# Reading a Helix Against a Double-Psi Beta-Barrel

The target is an RlpA-like protein double-psi beta-barrel domain-containing protein from Opisthokonta.

Target sequence: MMFTQIATVVAIAAGAAATPVVRQNSGQATYYQASGGTGSCGQQLSDSQMGVAVSSNMGCTSMCGKNVEITSNGNTVSAPVVDCCPSCEENHIDLLPKVFESLGISQSEGVAQVSFTLQ

Starting binder sequence: GLSKEERLSKFFKFLEKKYPAVSELEYRRVFYRIYFFLLKEGYSEEKAEKAAMEIVKFLAKYSEDPELFKLAMRDPRRFIEVLEERGFKLPQ

In silico complex, binder last:
Amino acid sequence: MMFTQIATVVAIAAGAAATPVVRQNSGQATYYQASGGTGSCGQQLSDSQMGVAVSSNMGCTSMCGKNVEITSNGNTVSAPVVDCCPSCEENHIDLLPKVFESLGISQSEGVAQVSFTLQ
Amino acid sequence: GLSKEERLSKFFKFLEKKYPAVSELEYRRVFYRIYFFLLKEGYSEEKAEKAAMEIVKFLAKYSEDPELFKLAMRDPRRFIEVLEERGFKLPQ
């Protein structure tokens, strides 16, 4: 009749355990026009589509088609990985023009600080 | 005459053909990084375009040196200093 509630409920600290996956990267976003060039994921890239290039250090081609959520100054945009950037560090993401515009960053800036999460 | 986009496309395709270790798209990526850096340094759009093209043209001679391309993307100011040490003359 004595209570044995003590032993199992401790697993509730599992709420502090890893939520699966979320790796937020805090770094820079840059802008480029692909103008019909073929990206590393195998498609020709227009400057009117959603798409981003991630660092080759992220295992880029295995990420093709997966979404990245990008946040800048409270604006959040989702875009698929369509390209690899061999010259980018891991905290650097390169954006097709439509993504850059959707974040509300002036094109004359060319670079902005962002956080982004690979899904 | 050719539009700005047509001139740039021909330029990057030429670089890829002559220096194929780096793709057209990678030359474009560095060009835009340098272009916007020069705009922030006070260059007009016309001068920034011309200078960025000259910088990328010089850089293409080192197309088998990935560290230079990484430096260009990470730190354009230091990158341009390195090019100047190698004989590049930055147009005003």

Everything said below about structures and their effects on binding is a reasonable guess from a structure prediction model, not a laboratory measurement.

## 1. R33K and F36L

This variant changes two residues on the binder's helix 2, R33K and F36L, and is predicted to diminish binding by a wide margin. In the starting design, binder Arg33 only grazes the target's Gln28 and Thr30, while Phe36 packs against target residues Tyr31, Gln107, Ser108, Glu109 and Gly110. With both changes in place, the model finds no placement it trusts, so the new contacts can't be read. Lys33 keeps the positive charge, but Leu36 gives up an aromatic ring that probably suits the target's Tyr31. The starting design remains the incumbent.

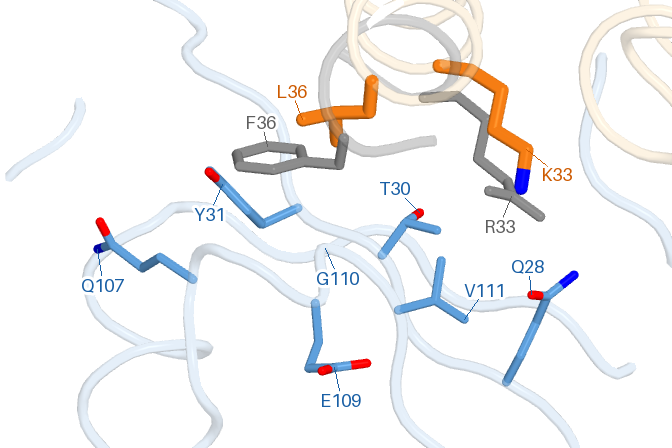
Close-up of F36L and R33K, with the old side chains in gray, the new ones in orange, and target residues including Tyr31, Gln107 and Glu109 in blue. Only one of the repeated predictions is pictured each time, with dashes for its possible hydrogen bonds; the text goes by what most predictions agree on, which may be fewer bonds.

## 2. E5Q and Y32W

Here the changes are E5Q on helix 1 and Y32W on helix 2, and predicted binding is stronger. Binder Glu5 merely brushes the target's Gln33, whereas Gln5 hydrogen-bonds to target Ser35. Binder Tyr32 packs on the target's Tyr31, Tyr32 and Gln33 and hydrogen-bonds to Gln33. Trp32 loses that bond but keeps all the packing, and its larger aromatic surface may make up the difference. Nearby, binder Arg29 also gains a hydrogen bond to the backbone of target Cys84. Both changes carry forward in the new incumbent.

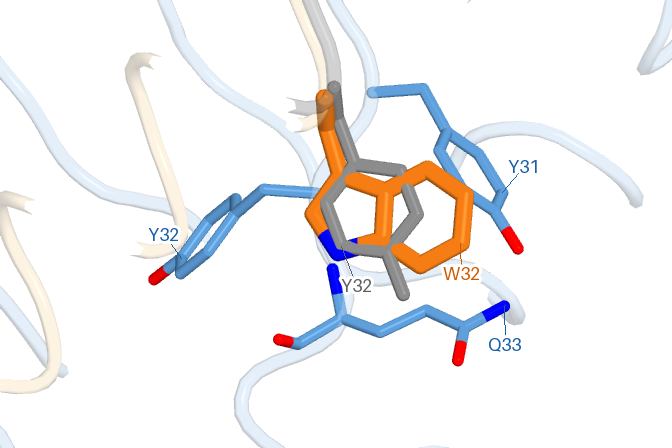
Close-up of Y32W with target residues Tyr31, Tyr32 and Gln33.

## 3. E26K and W32R

Two helix 2 positions take on positive charge in this variant, through E26K and W32R. The pair is computed to be strongly unfavorable. In the incumbent, binder Glu26 packs on the target's Pro86 and hydrogen-bonds to Ser87, while Trp32 packs on target residues Tyr31, Tyr32 and Gln33. The model can't settle on a pose for the variant, so what replaces those contacts is unknown. Arg32 has no aromatic ring to offer the target's tyrosines, which may be part of the problem. Neither change is kept.

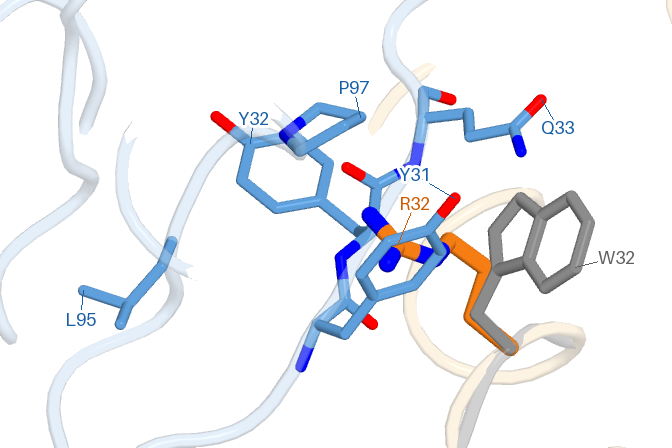
Close-up of W32R, laid onto the earlier design's pose, with target residues Tyr31, Tyr32 and Gln33.

## 4. L25Q and F36M

With L25Q and F36M, both on helix 2, predicted binding is weaker. Binder Leu25 packs on the target's Tyr32 and Ala34; Gln25 packs on Gly37 instead. Met36 holds on to Phe36's contacts with target Tyr31 and Gly110 but loses those with Gln107 and Ser108. Binder Lys40 also stops packing on Glu109, although Glu26 gains a hydrogen bond to the backbone of Ser87. A polar side chain at position 25 is probably a poorer match for this packing than a nonpolar one. The incumbent stands.

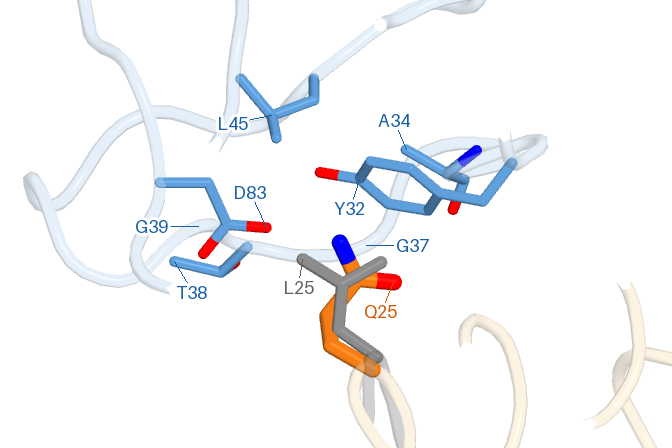
Close-up of L25Q with target residues Tyr32, Ala34, Gly37 and Thr38.

## 5. E26I, R29H and R33A

This variant makes three changes along helix 2: E26I, R29H and R33A. Together they are predicted to diminish binding severely. Binder Arg29 is the busiest of the three residues in the incumbent. It forms salt bridges with the target's Asp83 and Asp94, hydrogen-bonds to the backbone of Cys84, and packs on Tyr32, Cys85 and Asp94. Glu26 meets Pro86 and Ser87, and Arg33 packs on Thr30. No trustworthy pose emerges for the variant. His29, shorter and mostly uncharged, would likely be a weaker partner for the two aspartates, but the trial can't separate the three changes. All are dropped.

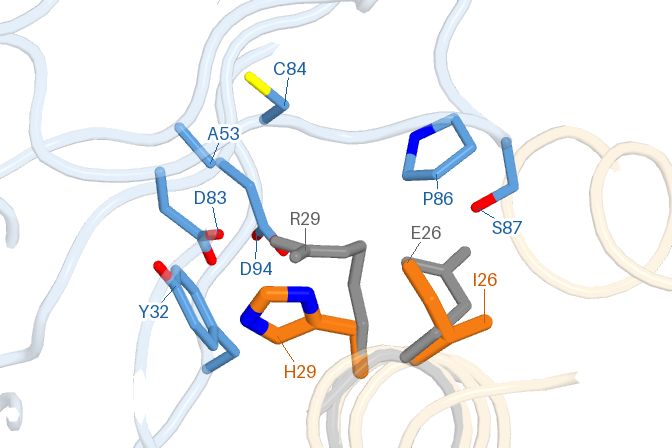
Close-up of R29H and E26I, laid onto the earlier design's pose, with target residues Asp83, Cys84, Pro86 and Asp94.

## 6. L25Y and K40R

The changes are L25Y and K40R, both on helix 2, and they are computed to be highly unfavorable. Binder Leu25 packs on the target's Tyr32 and Ala34 in the incumbent. Lys40, further along the helix, packs on Glu109 and hydrogen-bonds to its backbone. The variant's placement is too uncertain to show what becomes of either. Arg40 preserves the positive charge; Tyr25 is much bulkier than leucine and may not fit, though nothing here isolates it. The incumbent is unchanged.

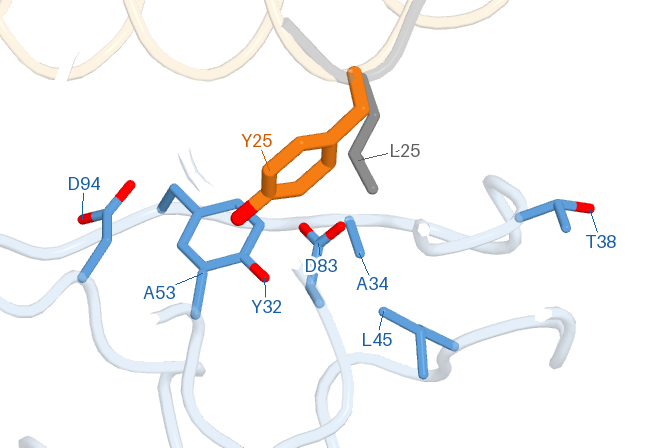
Close-up of L25Y, laid onto the earlier design's pose, with target residues Tyr32, Ala34, Thr38 and Asp94.

## 7. E26H and K70L

One change falls on helix 2, E26H, and one on helix 4, K70L; predicted binding is weaker with the two together. In the incumbent, binder Glu26 packs on the target's Pro86 and hydrogen-bonds to Ser87, and Lys70 packs on that same Ser87. In the variant, the binder docks differently, and neither His26 nor Leu70 keeps a lasting contact with the target. The shift may follow from losing either charged side chain, but the contacts can't say which. The incumbent keeps Glu26 and Lys70.

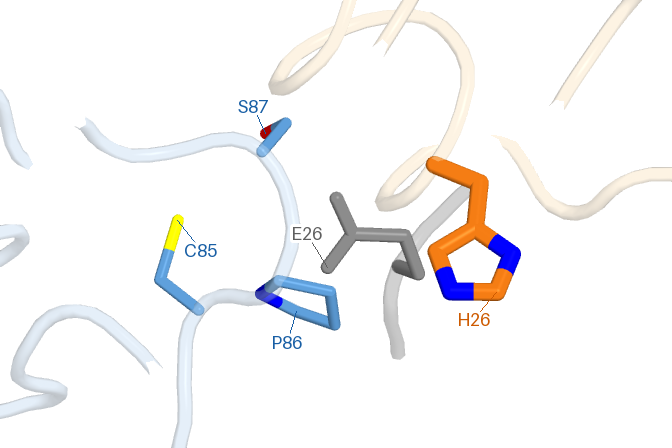
Close-up of E26H with target residues Cys85, Pro86 and Ser87.

## 8. K40H and K70N

This variant pairs K40H on helix 2 with K70N on helix 4, and it is predicted to diminish binding substantially. Asn70 looks respectable: it still packs on the target's Ser87 and adds a hydrogen bond to Glu89. Position 40 fares differently. Binder Lys40 packs on Glu109 and hydrogen-bonds to its backbone, while His40 just skims Ser108 and Glu109. Histidine is shorter and mostly uncharged, so it is likely a poorer partner for an acidic residue. Binder Gln5 also loses its hydrogen bond to Ser35. Neither change is adopted.

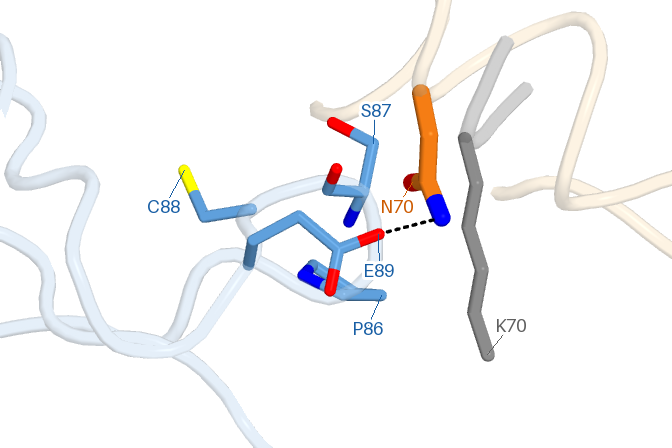
Close-up of K70N with target residues Pro86, Ser87, Cys88 and Glu89.

## 9. L25M and F36H

Positions 25 and 36 on helix 2 change together again, this time as L25M and F36H, and the pair is predicted to boost binding by a large margin. Met25 keeps leucine's packing on the target's Tyr32 and Ala34 and extends it to Gly37 and Thr38. His36 gives up Gln107 and Ser108 but still packs on Tyr31 and Gly110, and now hydrogen-bonds to Tyr31. Histidine plausibly works here because it is both aromatic and polar. There are losses too, including the Gln5 bond to Ser35 and Trp32's packing on Tyr31. Met25 and His36 join the incumbent.

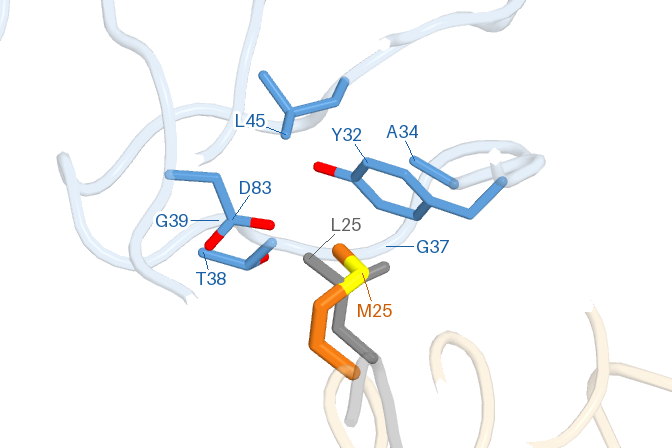
Close-up of L25M with target residues Tyr32, Ala34, Gly37 and Thr38.

## 10. W32Y and H36R

The helix 2 changes W32Y and H36R are computed to be unfavorable as a pair. Binder Tyr32 packs on the target's Tyr32 and Gln33 just as Trp32 does, and hydrogen-bonds to Gln33 itself rather than to its backbone. Arg36 retains all of His36's contacts with Tyr31 and Gly110 and adds a hydrogen bond to the backbone of Tyr31. Glu26 even gains a bond to the backbone of Ser87. On contacts alone, then, the variant looks at least as well connected, and the predicted drop goes unexplained. Trp32 and His36 stay.

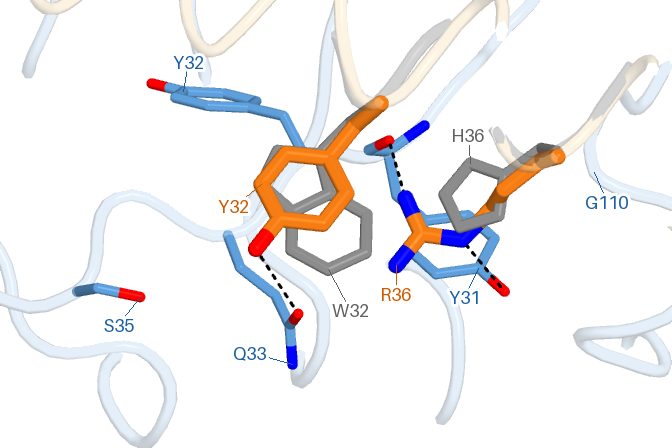
Close-up of H36R and W32Y with target residues Tyr31, Tyr32, Gln33 and Gly110.

## 11. E26D, R28M and K40R

Three helix 2 residues change here, E26D, R28M and K40R, and predicted binding is far weaker. Asp26 still packs on the target's Pro86 but no longer hydrogen-bonds to Ser87. Binder Arg28 packs on Gln33 and Ala34 and hydrogen-bonds to Ala34's backbone; Met28 retains only the packing on Ala34. Arg40 swaps lysine's salt bridge with Glu109 for a hydrogen bond to that residue's backbone. Methionine's nonpolar side chain can't replace the hydrogen bond from position 28, which may account for some of the loss. The incumbent holds.

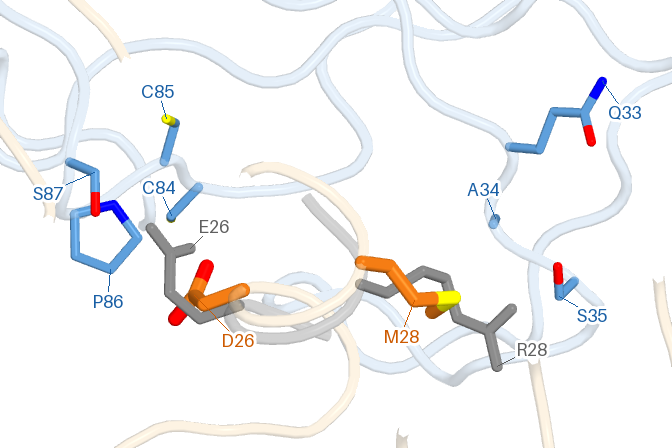
Close-up of R28M and E26D with target residues Gln33, Ala34, Pro86 and Ser87.

## 12. M25L and M73R

This variant returns position 25 on helix 2 to leucine, M25L, and adds M73R on helix 4. It is predicted to diminish binding greatly. Leu25 packs on the target's Ala34 and Gly37 but loses Tyr32 and Thr38. Arg73 keeps methionine's packing on Ser87 and His92 while adding hydrogen bonds to Thr30 and Ser87 and a salt bridge with Asp94. Elsewhere, Trp32 loses its hydrogen bond to Gln33's backbone and Arg33 its packing on Thr30. Those new polar contacts don't rescue the prediction, and the contacts don't fully explain why. Met25 and Met73 remain.

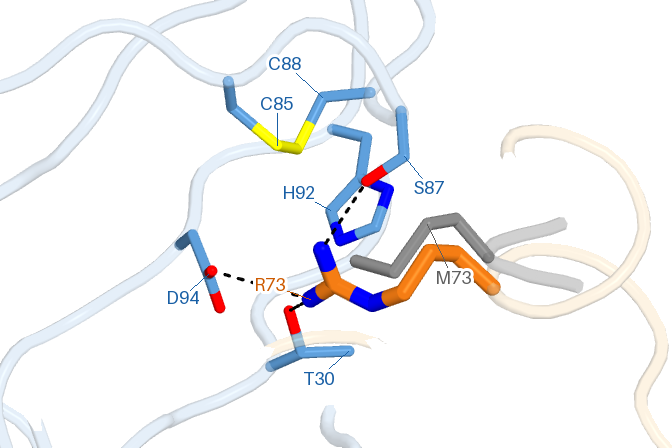
Close-up of M73R with target residues Thr30, Ser87, His92 and Asp94.

## 13. Q5E, S9N and R28K

Two changes on helix 1, Q5E and S9N, come with R28K on helix 2, and the set is computed to be favorable. Position 5 is glutamate again, now packing on and hydrogen-bonding to the target's Ser35, where Gln5 only grazed it. Its negative charge does sit close to Asp47, a likely small cost. Binder Ser9 has no steady contact, whereas Asn9, with a longer polar side chain, hydrogen-bonds to Ser35's backbone. Lys28 keeps arginine's packing on Ala34 and the hydrogen bond to its backbone, losing only Gln33. All three changes enter the incumbent.

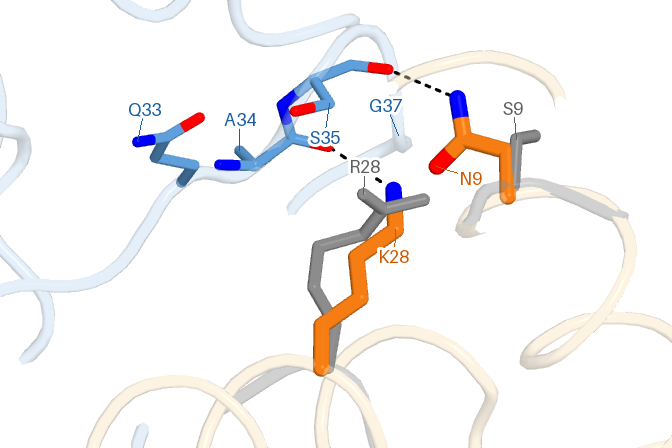
Close-up of R28K and S9N with target residues Gln33, Ala34, Ser35 and Gly37.

## 14. R33N and F69L

With R33N on helix 2 and F69L on helix 4, predicted binding is much weaker. Binder Arg33 packs on the target's Thr30, but Asn33, shorter and uncharged, scarcely reaches it. Position 69 is marginal either way, since Phe69 and Leu69 both just brush Ser87. Other contacts disappear as well: Glu5's hydrogen bond to Ser35, Met25's packing on Tyr32 and Lys40's salt bridge with Glu109. The shorter side chain at 33 may contribute, but the pair isn't separated. The incumbent keeps both original residues.

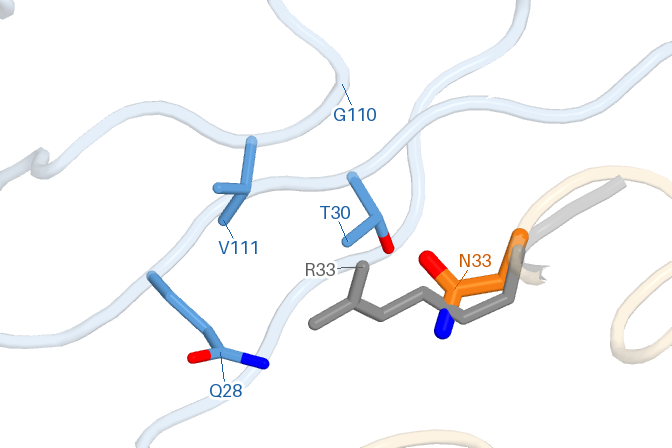
Close-up of R33N with target residues Gln28, Thr30, Gly110 and Val111.

## 15. E26K and R29I

The changes E26K and R29I sit on helix 2, and together they are predicted to diminish binding drastically. Binder Glu26 packs on the target's Pro86 in the incumbent. Arg29 has its salt bridges with Asp83 and Asp94, its hydrogen bond to Cys84's backbone, and its packing on Tyr32, Cys85 and Asp94. The variant yields no dependable pose. Ile29 has no charge with which to answer the two aspartates, a plausible reason for trouble, though Lys26 may matter too. Both changes are set aside.

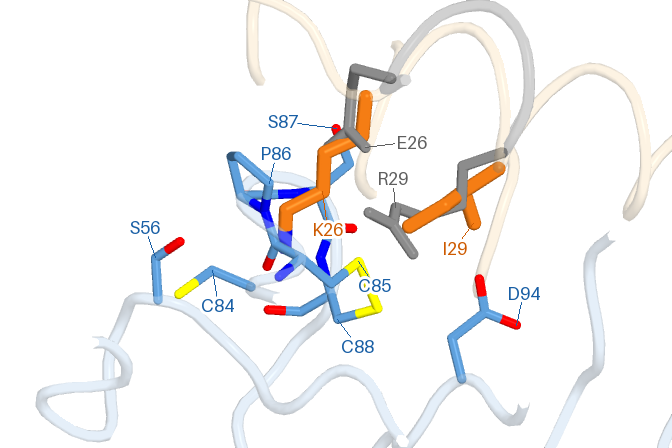
Close-up of R29I and E26K, laid onto the earlier design's pose, with target residues Cys84, Pro86, Ser87 and Asp94.

## 16. M25L and F69L

This variant combines M25L on helix 2 with F69L on helix 4, and it is computed to be unfavorable. Leu25 still packs on the target's Tyr32 and Ala34 but loses Gly37 and Thr38, both of which Met25 touches. Leu69 grazes Ser87 much as Phe69 does. The visible difference is therefore at position 25, where methionine's longer, flexible side chain probably covers more of the surface. Met25 and Phe69 stay in the incumbent.

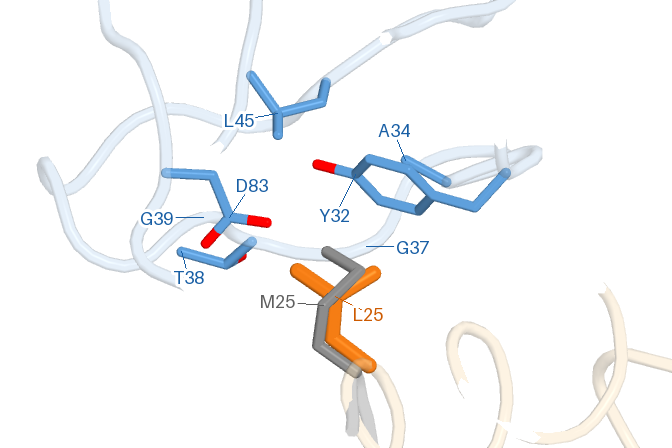
Close-up of M25L with target residues Tyr32, Ala34, Gly37 and Thr38.

## 17. E26Y and R33P

Helix 2 receives E26Y and R33P, and predicted binding is far weaker as a result. In the incumbent, Glu26 packs on the target's Pro86 and Arg33 on Thr30. The model offers no reliable placement for the variant, so neither replacement can be judged by its contacts. Proline generally disrupts helices, and position 33 lies within the helix that carries most of the interface, so R33P may well disturb more than its own contact. The incumbent is untouched.

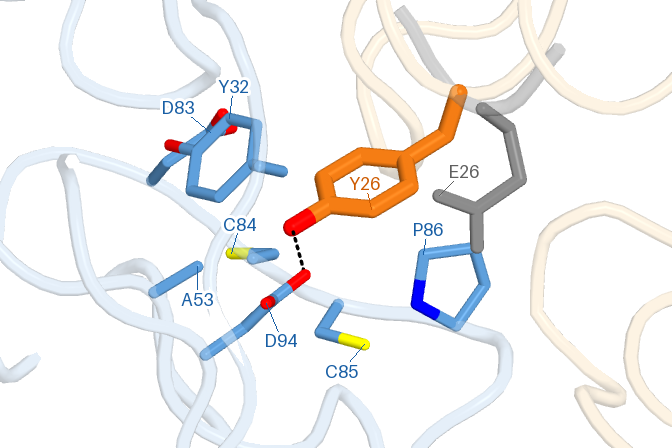
Close-up of E26Y with target residues Asp83, Cys85, Pro86 and Asp94.

## 18. K28R and H36N

In this variant, K28R and H36N both fall on helix 2, and they are predicted to diminish binding. Arg28 reproduces lysine's contacts, packing on the target's Ala34 and hydrogen-bonding to its backbone. Asn36 keeps the hydrogen bond to Tyr31 and the packing on it, but loses Gly110. On helix 1, Glu5 and Asn9 both lose their hydrogen bonds to Ser35. Asparagine keeps histidine's polarity without its ring, which may be why it serves less well. Lys28 and His36 are retained.

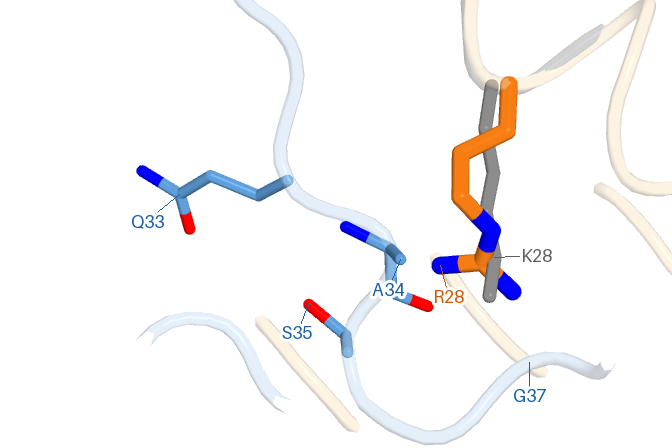
Close-up of K28R with target residues Gln33, Ala34, Ser35 and Gly37.

## 19. K28R and R74L

K28R on helix 2 is joined by R74L on helix 4, and the combination is computed to be very unfavorable. Arg28 keeps the hydrogen bond to the backbone of the target's Ala34 and packs on Gln33 as well as Ala34. Binder Arg74 forms a salt bridge with Glu89; Leu74, having no charge, only skims that residue. Lys40's salt bridge with Glu109 vanishes too. Losing charge pairing with the target's acidic residues is a likely contributor. The incumbent keeps Lys28 and Arg74.

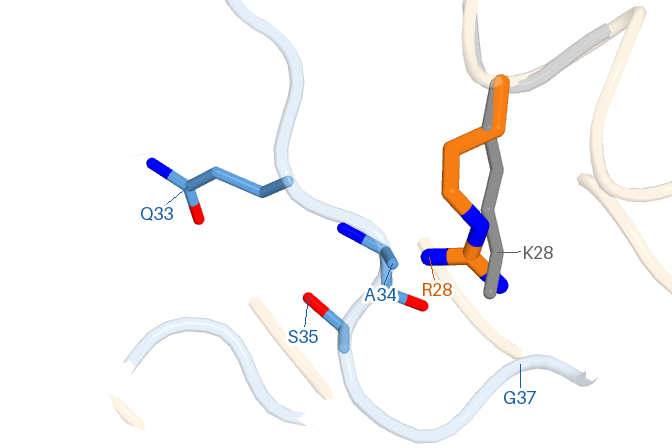
Close-up of K28R with target residues Gln33, Ala34, Ser35 and Gly37.

## The final design

The overall best is the variant with Q5E, S9N and R28K. Compared with the starting design, it carries S9N, L25M, R28K, Y32W and F36H, with position 5 back to its original glutamate. Its predicted binding is far stronger than the starting design's.

Final binder sequence: GLSKEERLNKFFKFLEKKYPAVSEMEYKRVFWRIYHFLLKEGYSEEKAEKAAMEIVKFLAKYSEDPELFKLAMRDPRRFIEVLEERGFKLPQ

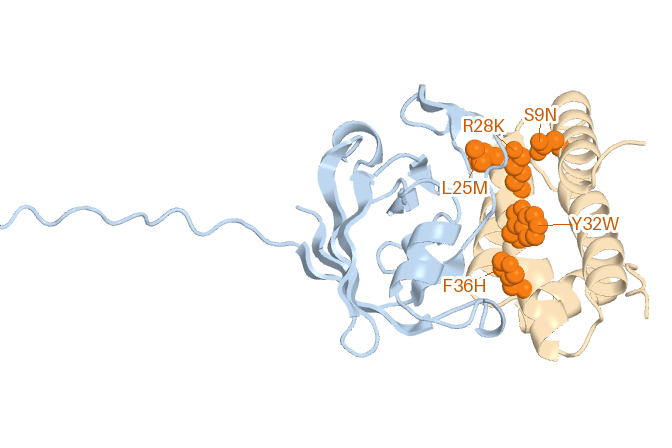
The whole final complex, with the target in pale blue, the binder in pale orange, and the side chains that differ from the start as orange spheres.

## What this target wants from a binder

Every variant here combines changes, so these lessons are what the predictions favor, not proven effects of single residues.

Helix 2 carries most of the interface. At position 29, the predictions favor arginine, which pairs with the target's Asp83 and Asp94; histidine and isoleucine both appear in variants that fare much worse. Position 33 also favors arginine, with lysine, alanine, asparagine and proline all in losing combinations. Position 40 favors lysine near Glu109, and even arginine does poorly in company.

Position 25 wants a flexible, nonpolar side chain. Methionine does best beside Tyr32, Ala34, Gly37 and Thr38, ahead of leucine, glutamine and tyrosine. Position 32 favors a large aromatic, with tryptophan preferred to tyrosine and arginine a poor choice. Position 36 favors histidine, a polar ring against Tyr31; leucine, methionine, arginine and asparagine all belong to weaker variants. Position 28 needs a side chain that can hydrogen-bond to Ala34's backbone, so lysine or arginine makes more sense than methionine, with lysine slightly better supported.

Glutamate at position 26, beside Pro86 and Ser87, outlasts every substitute tried, aspartate included. On helix 4, Lys70, Met73 and Arg74 are best left alone, the last for its salt bridge with Glu89. On helix 1, Asn9 looks useful near Ser35, while position 5 is unsettled, since both glutamine and glutamate arrive in improved designs.

The main things to avoid are removing positive charge that faces the target's acidic residues, replacing the rings at 32 and 36 with non-aromatic side chains, and putting proline within helix 2. Extra contacts are no guarantee either: M73R and H36R both add polar contacts, yet their variants are predicted to bind less well.